The target is a DUF488 domain-containing protein from Methanoregulaceae.

Target sequence: MLFTSSFTKSAKHPGAVSIARFPPDWYTGRCYFPLAPKPAMLQIGDWAGYRRRYREEILAPLDPDAVLRELGVEGADHDVVLLCFEKNRSHCHRGLVAEWLEKKTGIRVPELDNGPGIQSTLWDQDCR

Starting minibinder: NNLKKKYEKLAKKAKKEHPEKIAEMFKKKRGYFWAYGYVFYYEDGRFYVYEPERHRMEEVDIQ

Computed backbone of the complex, before any changes:
Amino acid sequence: MLFTSSFTKSAKHPGAVSIARFPPDWYTGRCYFPLAPKPAMLQIGDWAGYRRRYREEILAPLDPDAVLRELGVEGADHDVVLLCFEKNRSHCHRGLVAEWLEKKTGIRVPELDNGPGIQSTLWDQDCR
Amino acid sequence: NNLKKKYEKLAKKAKKEHPEKIAEMFKKKRGYFWAYGYVFYYEDGRFYVYEPERHRMEEVDIQ
Repeated sequence: MLFTSSFTKSAKHPGAVSIARFPPDWYTGRCYFPLAPKPAMLQIGDWAGYRRRYREEILAPLDPDAVLRELGVEGADHDVVLLCFEKNRSHCHRGLVAEWLEKKTGIRVPELDNGPGIQSTLWDQDCR
Repeated sequence: NNLKKKYEKLAKKAKKEHPEKIAEMFKKKRGYFWAYGYVFYYEDGRFYVYEPERHRMEEVDIQ
């Protein structure tokens, strides 16, 4: 299965894969840079502009089935967990990846929750 | 903008406290390092500070 999470929650998860442009210096796990934003995108000050650029320049050129294979999701019997920095995925590219994969492949990509969730996680219908 | 002033202050602090990391980035013509919870990034003769929690990066003058 495939999830999204943050470095704080899941950096030690055996299936952790960073999709950040600049992983933390203490992080020693896998990285998948094709899904990382370009440095120039990090200078965009508004979410709508960032989202448009990320979708056009990172996601649109990618084959979602190839991404799932390269991440090790396809045919695997272990979880893969995509990491970036934000506590909440609502303004993070990990949320854009989840939406894109769900729309393109029908696979669910929930936010990984390590406890009983009162927090607005992926299965919470409110976007928080 | 206010973020640019904040980031320039952080960049000058990083230059003072981590001069060897700054020098290595300039020698290699690109690179980055983490300090204070921020990323100090250099590429194409330009220096940047990235704040991951705010998801903002600004070009700064470190001279």

All structures and binding outcomes here were predicted by computer, and none was measured.

The first variant made the binder changes Y50->P, M57->K and E59->D. Binder Y50, in strand 3, had rested on target F22 and L42. In strand 4, M57 had lain against target P39, L42 and Q43, with a backbone hydrogen bond to L42, and E59 had grazed Q43. The predicted effect on binding was strongly unfavorable, and the starting design remained the parent sequence. No reliable docking emerged. Proline probably disrupted the strand, and lysine may have put a charge against a greasy surface.

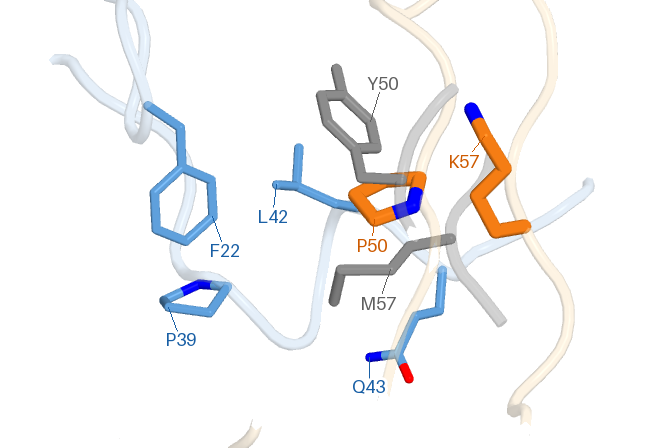
M57->K and Y50->P near target F22, P39, L42 and Q43, with old side chains gray, new ones orange and target residues blue. Throughout, dashed lines are the polar contacts of just the one model drawn; the text goes by what most predictions agree on, which may be fewer bonds.

Next came Y32->R, E43->N, R56->I and M57->F. Besides the contacts of M57, Y32 had touched target F22 and R56 target G45, while E43 had no steady partner. The changes seemed to hurt predicted binding badly. The binder could not be placed with confidence; losing the ring at 32 or forcing a rigid one into 57 could each have been responsible.

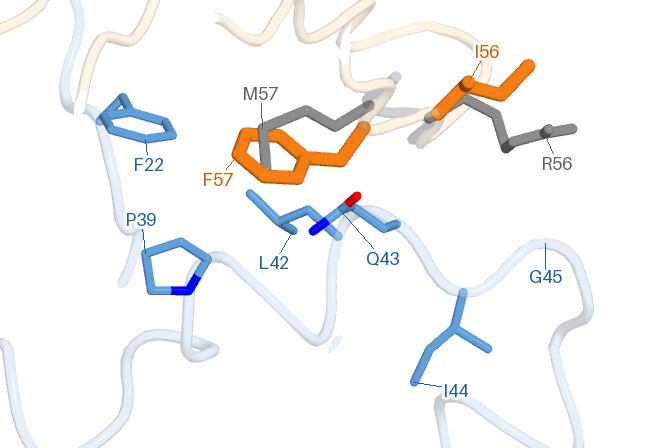
M57->F and R56->I, overlaid on the parent's pose, near target P39, L42, Q43 and G45.

Y41->L and P52->R replaced a strand 2 tyrosine lying on target F22 and P39 and a loop proline lying on target F85. When they were introduced, the modelled complex was about as tight as before, and neither was kept. L41 reached only target F22, while R52 still met F85. The binder shifted: Y32 gained a hydrogen bond to the backbone of target P23, and H55 moved from target Y50 to Q43 and G45. Meanwhile Y48 left target Q43 and M57 lost its backbone bond, so gains and losses may have cancelled.

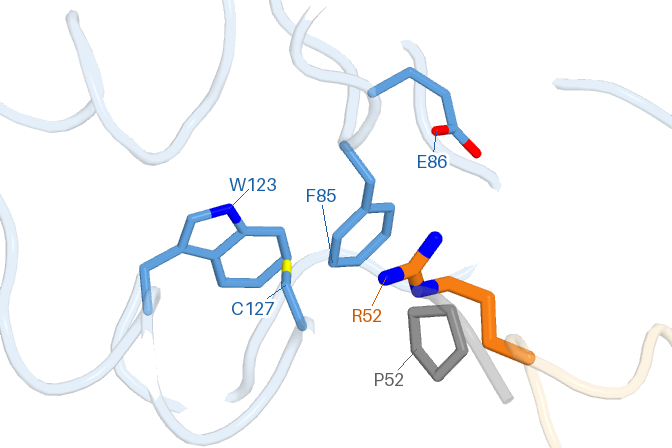
P52->R near target F85, E86, W123 and C127.

V39->I enlarged a strand 2 residue touching target F22, and M57->E put an acid where methionine had met target P39, L42 and Q43. With this pair, the binder was expected to bind far less avidly. No dependable pose was found. I suspect the cost of stripping water from a carboxylate, though crowding at 39 was also possible.

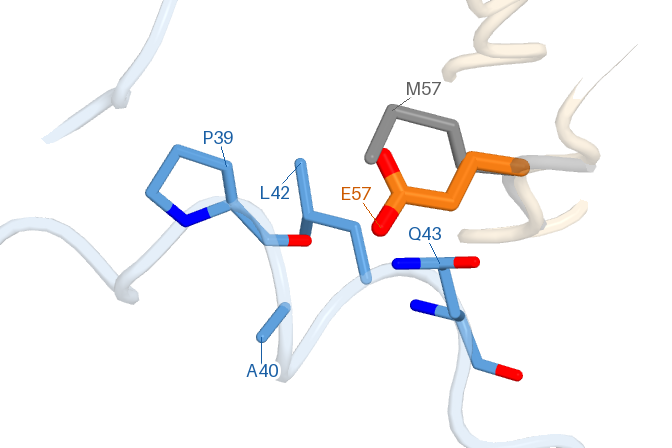
M57->E, overlaid on the parent's pose, near target P39, A40, L42 and Q43.

Y32->L, Y41->V and Y48->T removed three tyrosines, the first two from target F22, with Y41 also on P39, and the third from target Q43. My reading of the prediction was that they greatly weakened binding. The docking became uncertain, perhaps because the smaller side chains could not cover what the rings had.

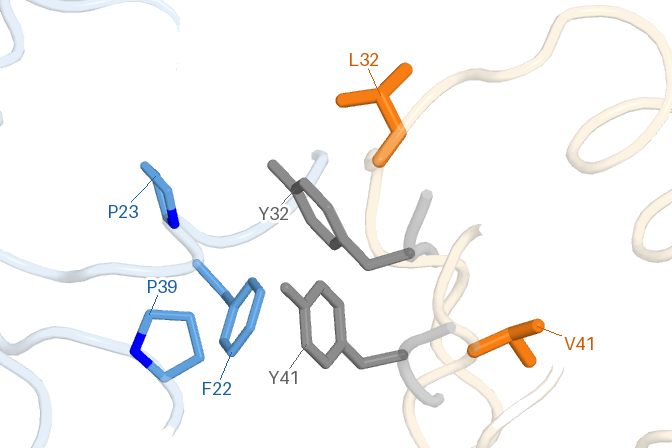
Y32->L and Y41->V, overlaid on the parent's pose, near target F22, P23 and P39.

V39->L, P52->M, H55->W and M57->T altered residues that had touched, respectively, the target's F22, F85, Y50 and the patch around L42. The computed verdict was strongly unfavorable. There was no trustworthy complex to inspect, but threonine may have been too short and polar for 57, and the other three all added bulk.

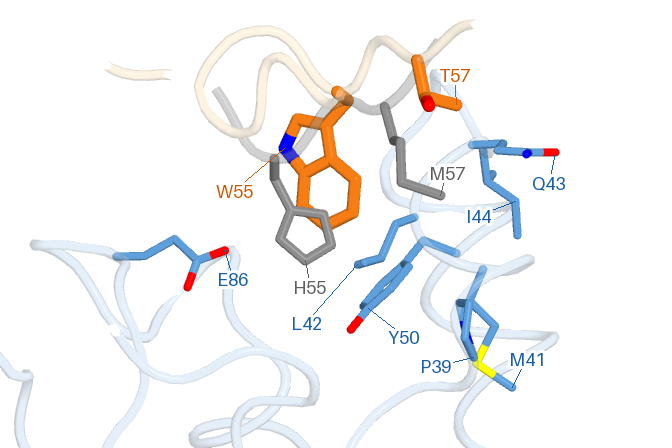
H55->W and M57->T near target P39, L42, Q43, Y50 and E86.

Another variant combined Y32->A, W34->Y, E43->D and M57->R. W34, in strand 1 with Y32, had spread across target F22, P23, P24, D25 and F85 and hydrogen-bonded to the P23 backbone. The set appeared to hurt binding in the model. The pose was unresolved. Tyrosine would struggle to copy the indole's breadth and bonding geometry, but the changes at 32 and 57 were suspects too.

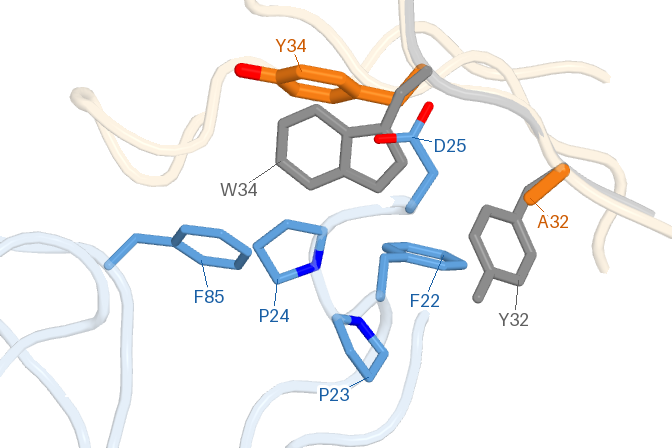
W34->Y and Y32->A, overlaid on the parent's pose, near target F22, P23, P24, D25 and F85.

Y32->L and P52->A trimmed the residues lying on target F22 and F85, respectively. Once they were in place, the predicted complex was weaker. It also lacked a well-defined arrangement. Since proline 52 had been replaced earlier without net cost, the missing ring at 32 seemed the likelier cause, although alanine might simply have been too small.

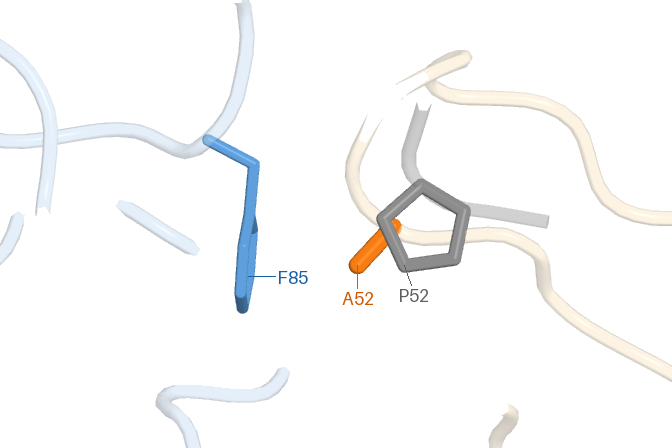
P52->A beside target F85.

V39->A, Y50->F and M57->L changed three binder residues that between them covered target F22, P39, L42 and Q43. With these, the binder was predicted to bind more avidly, and the variant became the parent sequence. A39 still touched target F22, and F50 added target F85 to the tyrosine's contacts. L57 retained methionine's partners and backbone bond while also reaching target F22, and H55 picked up target L42. The nonpolar cluster probably fitted more snugly, though no single change could be credited.

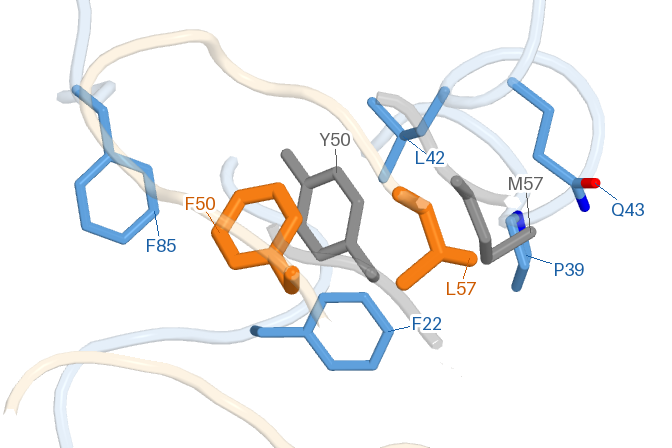
M57->L and Y50->F among target F22, P39, L42, Q43 and F85.

Y32->F took the hydroxyl off a ring touching target F22, and Y48->L replaced the ring on target Q43. Going by the model, my guess was that they weakened binding, and they were not kept. Both new residues held those contacts, and binder R46 gained a hydrogen bond to target Q43, but L57 lost its contact with Q43. Looser packing there or the missing hydroxyl might explain the drop.

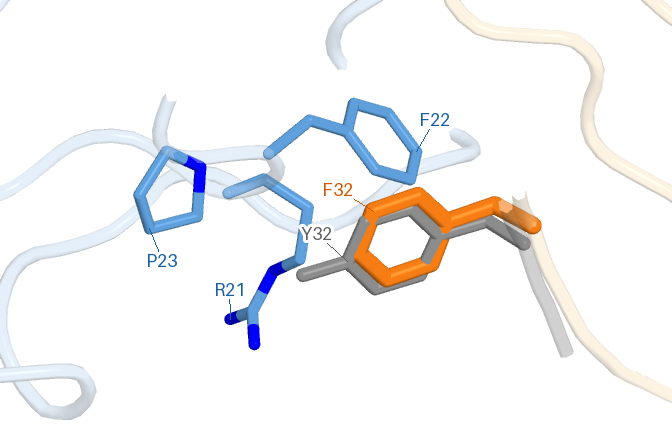
Y32->F near target R21, F22 and P23.

P52->V, E53->A and L57->K followed. P52 had touched target F85, E53 had sat near the like charge of target D124, and L57 had occupied the patch around target L42. The predicted effect was heavily unfavorable. No convincing pose remained, and any relief of charge repulsion was presumably outweighed, most plausibly by lysine in leucine's nonpolar site.

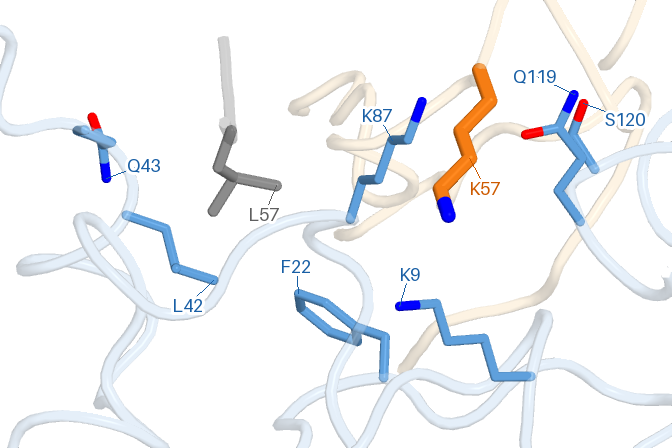
L57->K, overlaid on the parent's pose, with target residues including F22, L42 and Q43.

E51->D shortened an acid with no steady target contact, and R56->M replaced an arginine that by now only brushed target L42 through G45. The pair seemed to help predicted binding and was carried into the parent sequence. D51 still had no regular partner, whereas M56 settled against target L42, Q43 and I44. A flexible, uncharged chain probably suited that largely hydrophobic stretch, although the two changes were not tested apart.

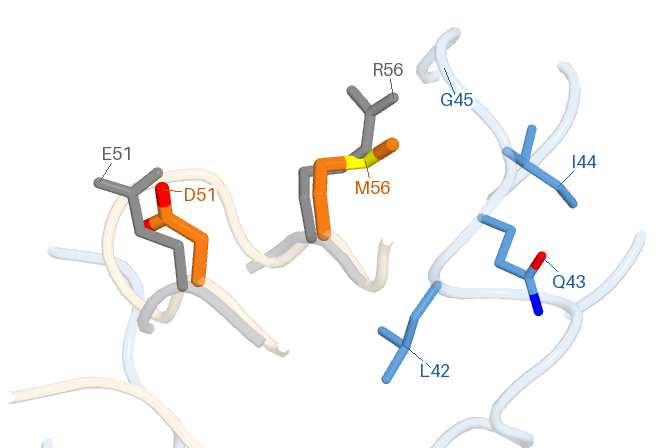
R56->M and E51->D with target L42, Q43, I44 and G45.

E8->D and K16->R in helix 1, M25->L in helix 2 and R30->T in a loop all involved residues with no lasting hold on the target. When they were introduced, the computed complex was tighter, and this became the parent sequence. The new residues made no steady target contacts either, so the contacts did not explain the gain.

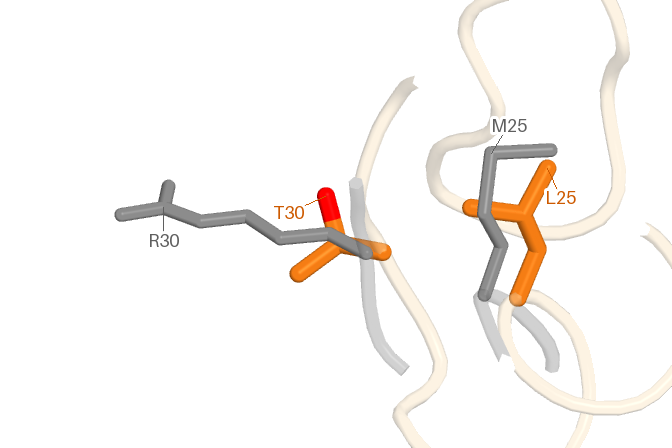
R30->T and M25->L, with no target residue near enough to draw.

The next variant carried A39->G, Y41->R, E43->W and M56->K. A39 and Y41 had touched target F22, Y41 and marginally E43 had met target P39, and M56 had lain along target L42 to I44. So altered, the binder was expected to hold the target much less avidly. R41 kept the tyrosine's partners, but G39 and W43 had none, and K56 traded its packing for a hydrogen bond to the backbone of target I44. W34 also lost target F22, and Y48 and L57 lost target Q43. One polar bond apparently could not repay so much lost packing.

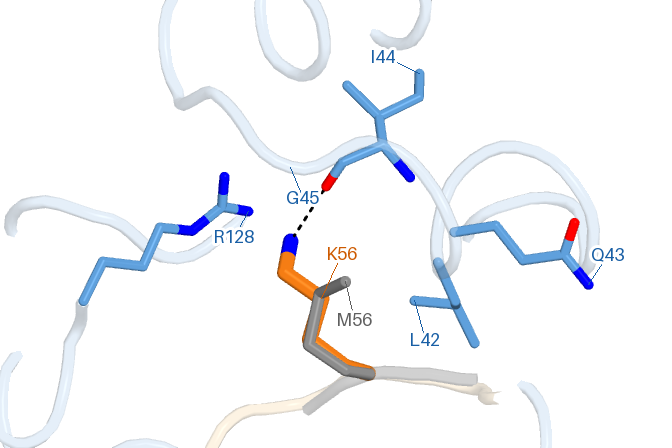
M56->K near target L42, Q43, I44, G45 and R128.

F26->E in helix 2 and K29->G in a loop altered positions outside the interface. I took the prediction to mean that binding was essentially unchanged, and the parent sequence stood. Neither replacement engaged the target, which may be why such drastic chemistry mattered so little.

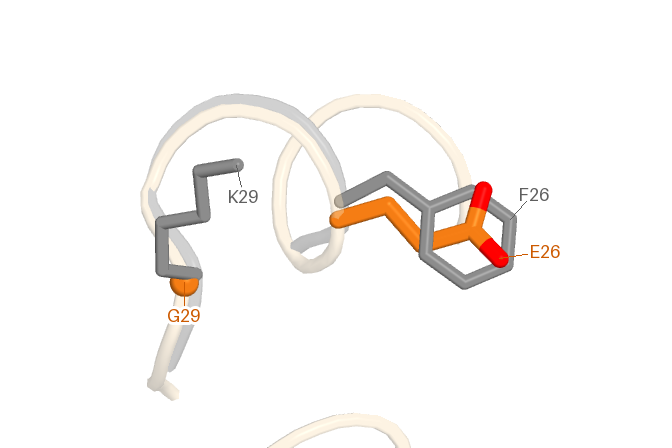
F26->E and K29->G, with the parent overlaid on the new pose and no target residue close enough to show.

Y32->W, Y48->I, M56->I and L57->W reshaped the side chains lying on target F22, P39 and L42 to I44. The call from the calculation was strongly unfavorable. The binder found no clear seat. Tryptophan may have been too large where leucine had fitted, in keeping with the earlier variant bearing phenylalanine at 57, but the other changes could have contributed.

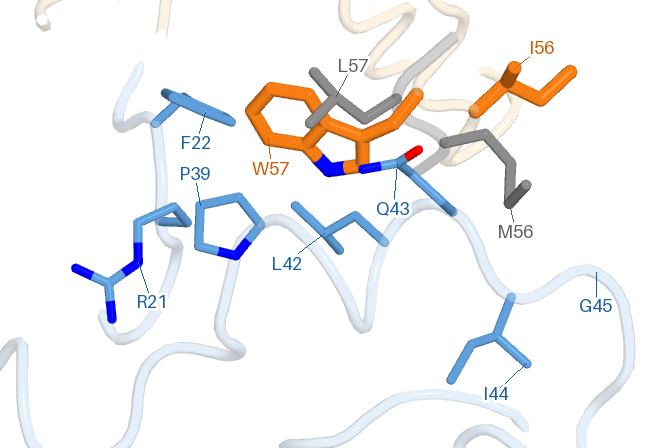
L57->W and M56->I, overlaid on the parent's pose, near target F22, P39, L42, Q43 and I44.

Y32->W was then combined with Y41->M, E43->V and F50->Y. All three original rings had touched target F22, with F50 also on L42 and F85, while E43 had skimmed target P39. These changes seemed to do great harm to modelled binding. No pose could be trusted. Tyrosine at binder position 50 had been compatible with docking at the start, so I suspect the combined disturbance around target F22 more than that hydroxyl alone.

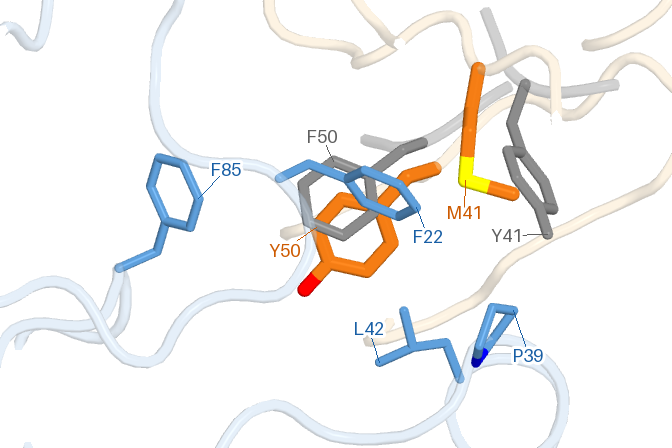
F50->Y and Y41->M near target F22, P39, L42 and F85.

K5->L in helix 1, F47->W in strand 3 and Q63->N at the C terminus replaced residues without stable target contacts. When they were introduced, the predicted complex was hardly different, and they were not retained. The new side chains likewise stayed out of the interface.

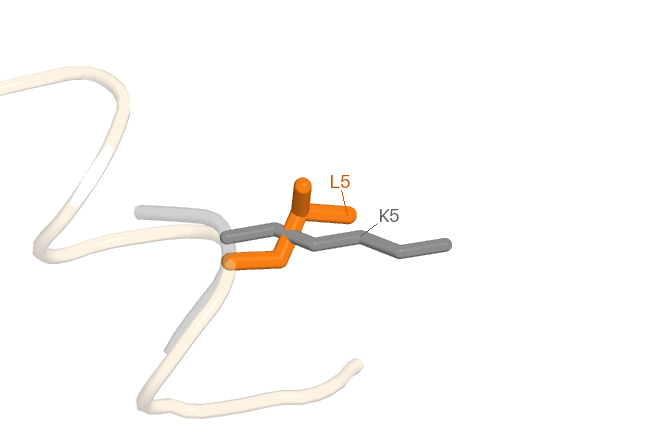
K5->L, with no target residue within drawing range.

K5->L and Q63->N were also tried with K29->G, again at positions that had not engaged the target. With these, the binder was expected to bind much as before, and the parent sequence stayed. None formed a steady contact, consistent with the other neutral variants that contained them.

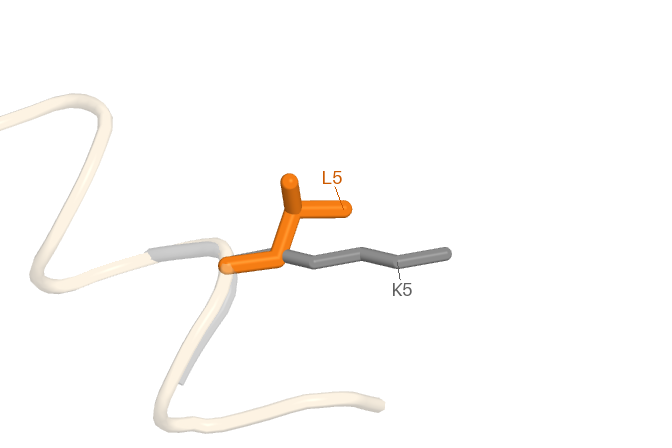
K5->L in this variant, with no target residue near enough to show.

The best design overall carried V39->A, Y50->F and M57->L, then E51->D and R56->M, then E8->D, K16->R, M25->L and R30->T. It was predicted to bind far better than the start, through a confidently modelled interface.

Final sequence: NNLKKKYDKLAKKAKREHPEKIAELFKKKTGYFWAYGYAFYYEDGRFYVFDPERHMLEEVDIQ

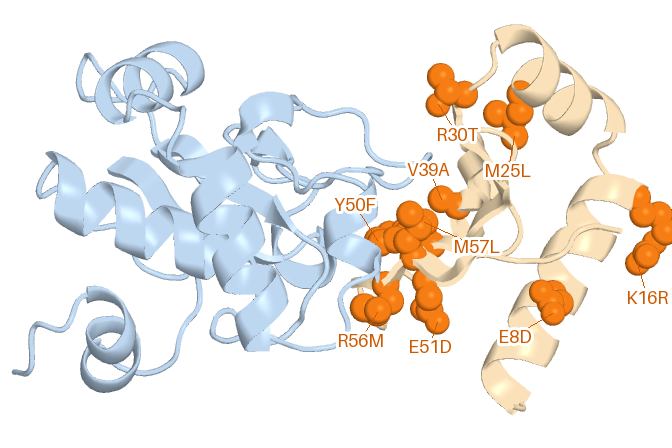
The final complex, with the target pale blue, the binder pale orange and side chains that differ from the start as orange spheres.

Taken together, the predictions favored a binder sheet that surrounded target F22 with aromatic and compact nonpolar side chains: tyrosines at 32 and 41, alanine at 39, phenylalanine at 50, and tryptophan at 34, which also bonded to the backbone of target P23. In strand 4, they favored leucine at 57, with its backbone bonded to target L42, and methionine at 56 along target L42 to I44. Around this core, Y48 covered target Q43, P52 met target F85, and H55 touched target L42, F85 and E86, hydrogen-bonding to the last.

The predictions disfavored every variant that put a charged, small polar or aromatic residue at binder position 57, and every one that replaced Y32 or W34. Changes away from the interface were neutral or helpful. Because changes always came in groups, these preferences are inferences, but they point toward keeping the rings around target F22 and offering medium-sized, uncharged side chains to the patch around target L42.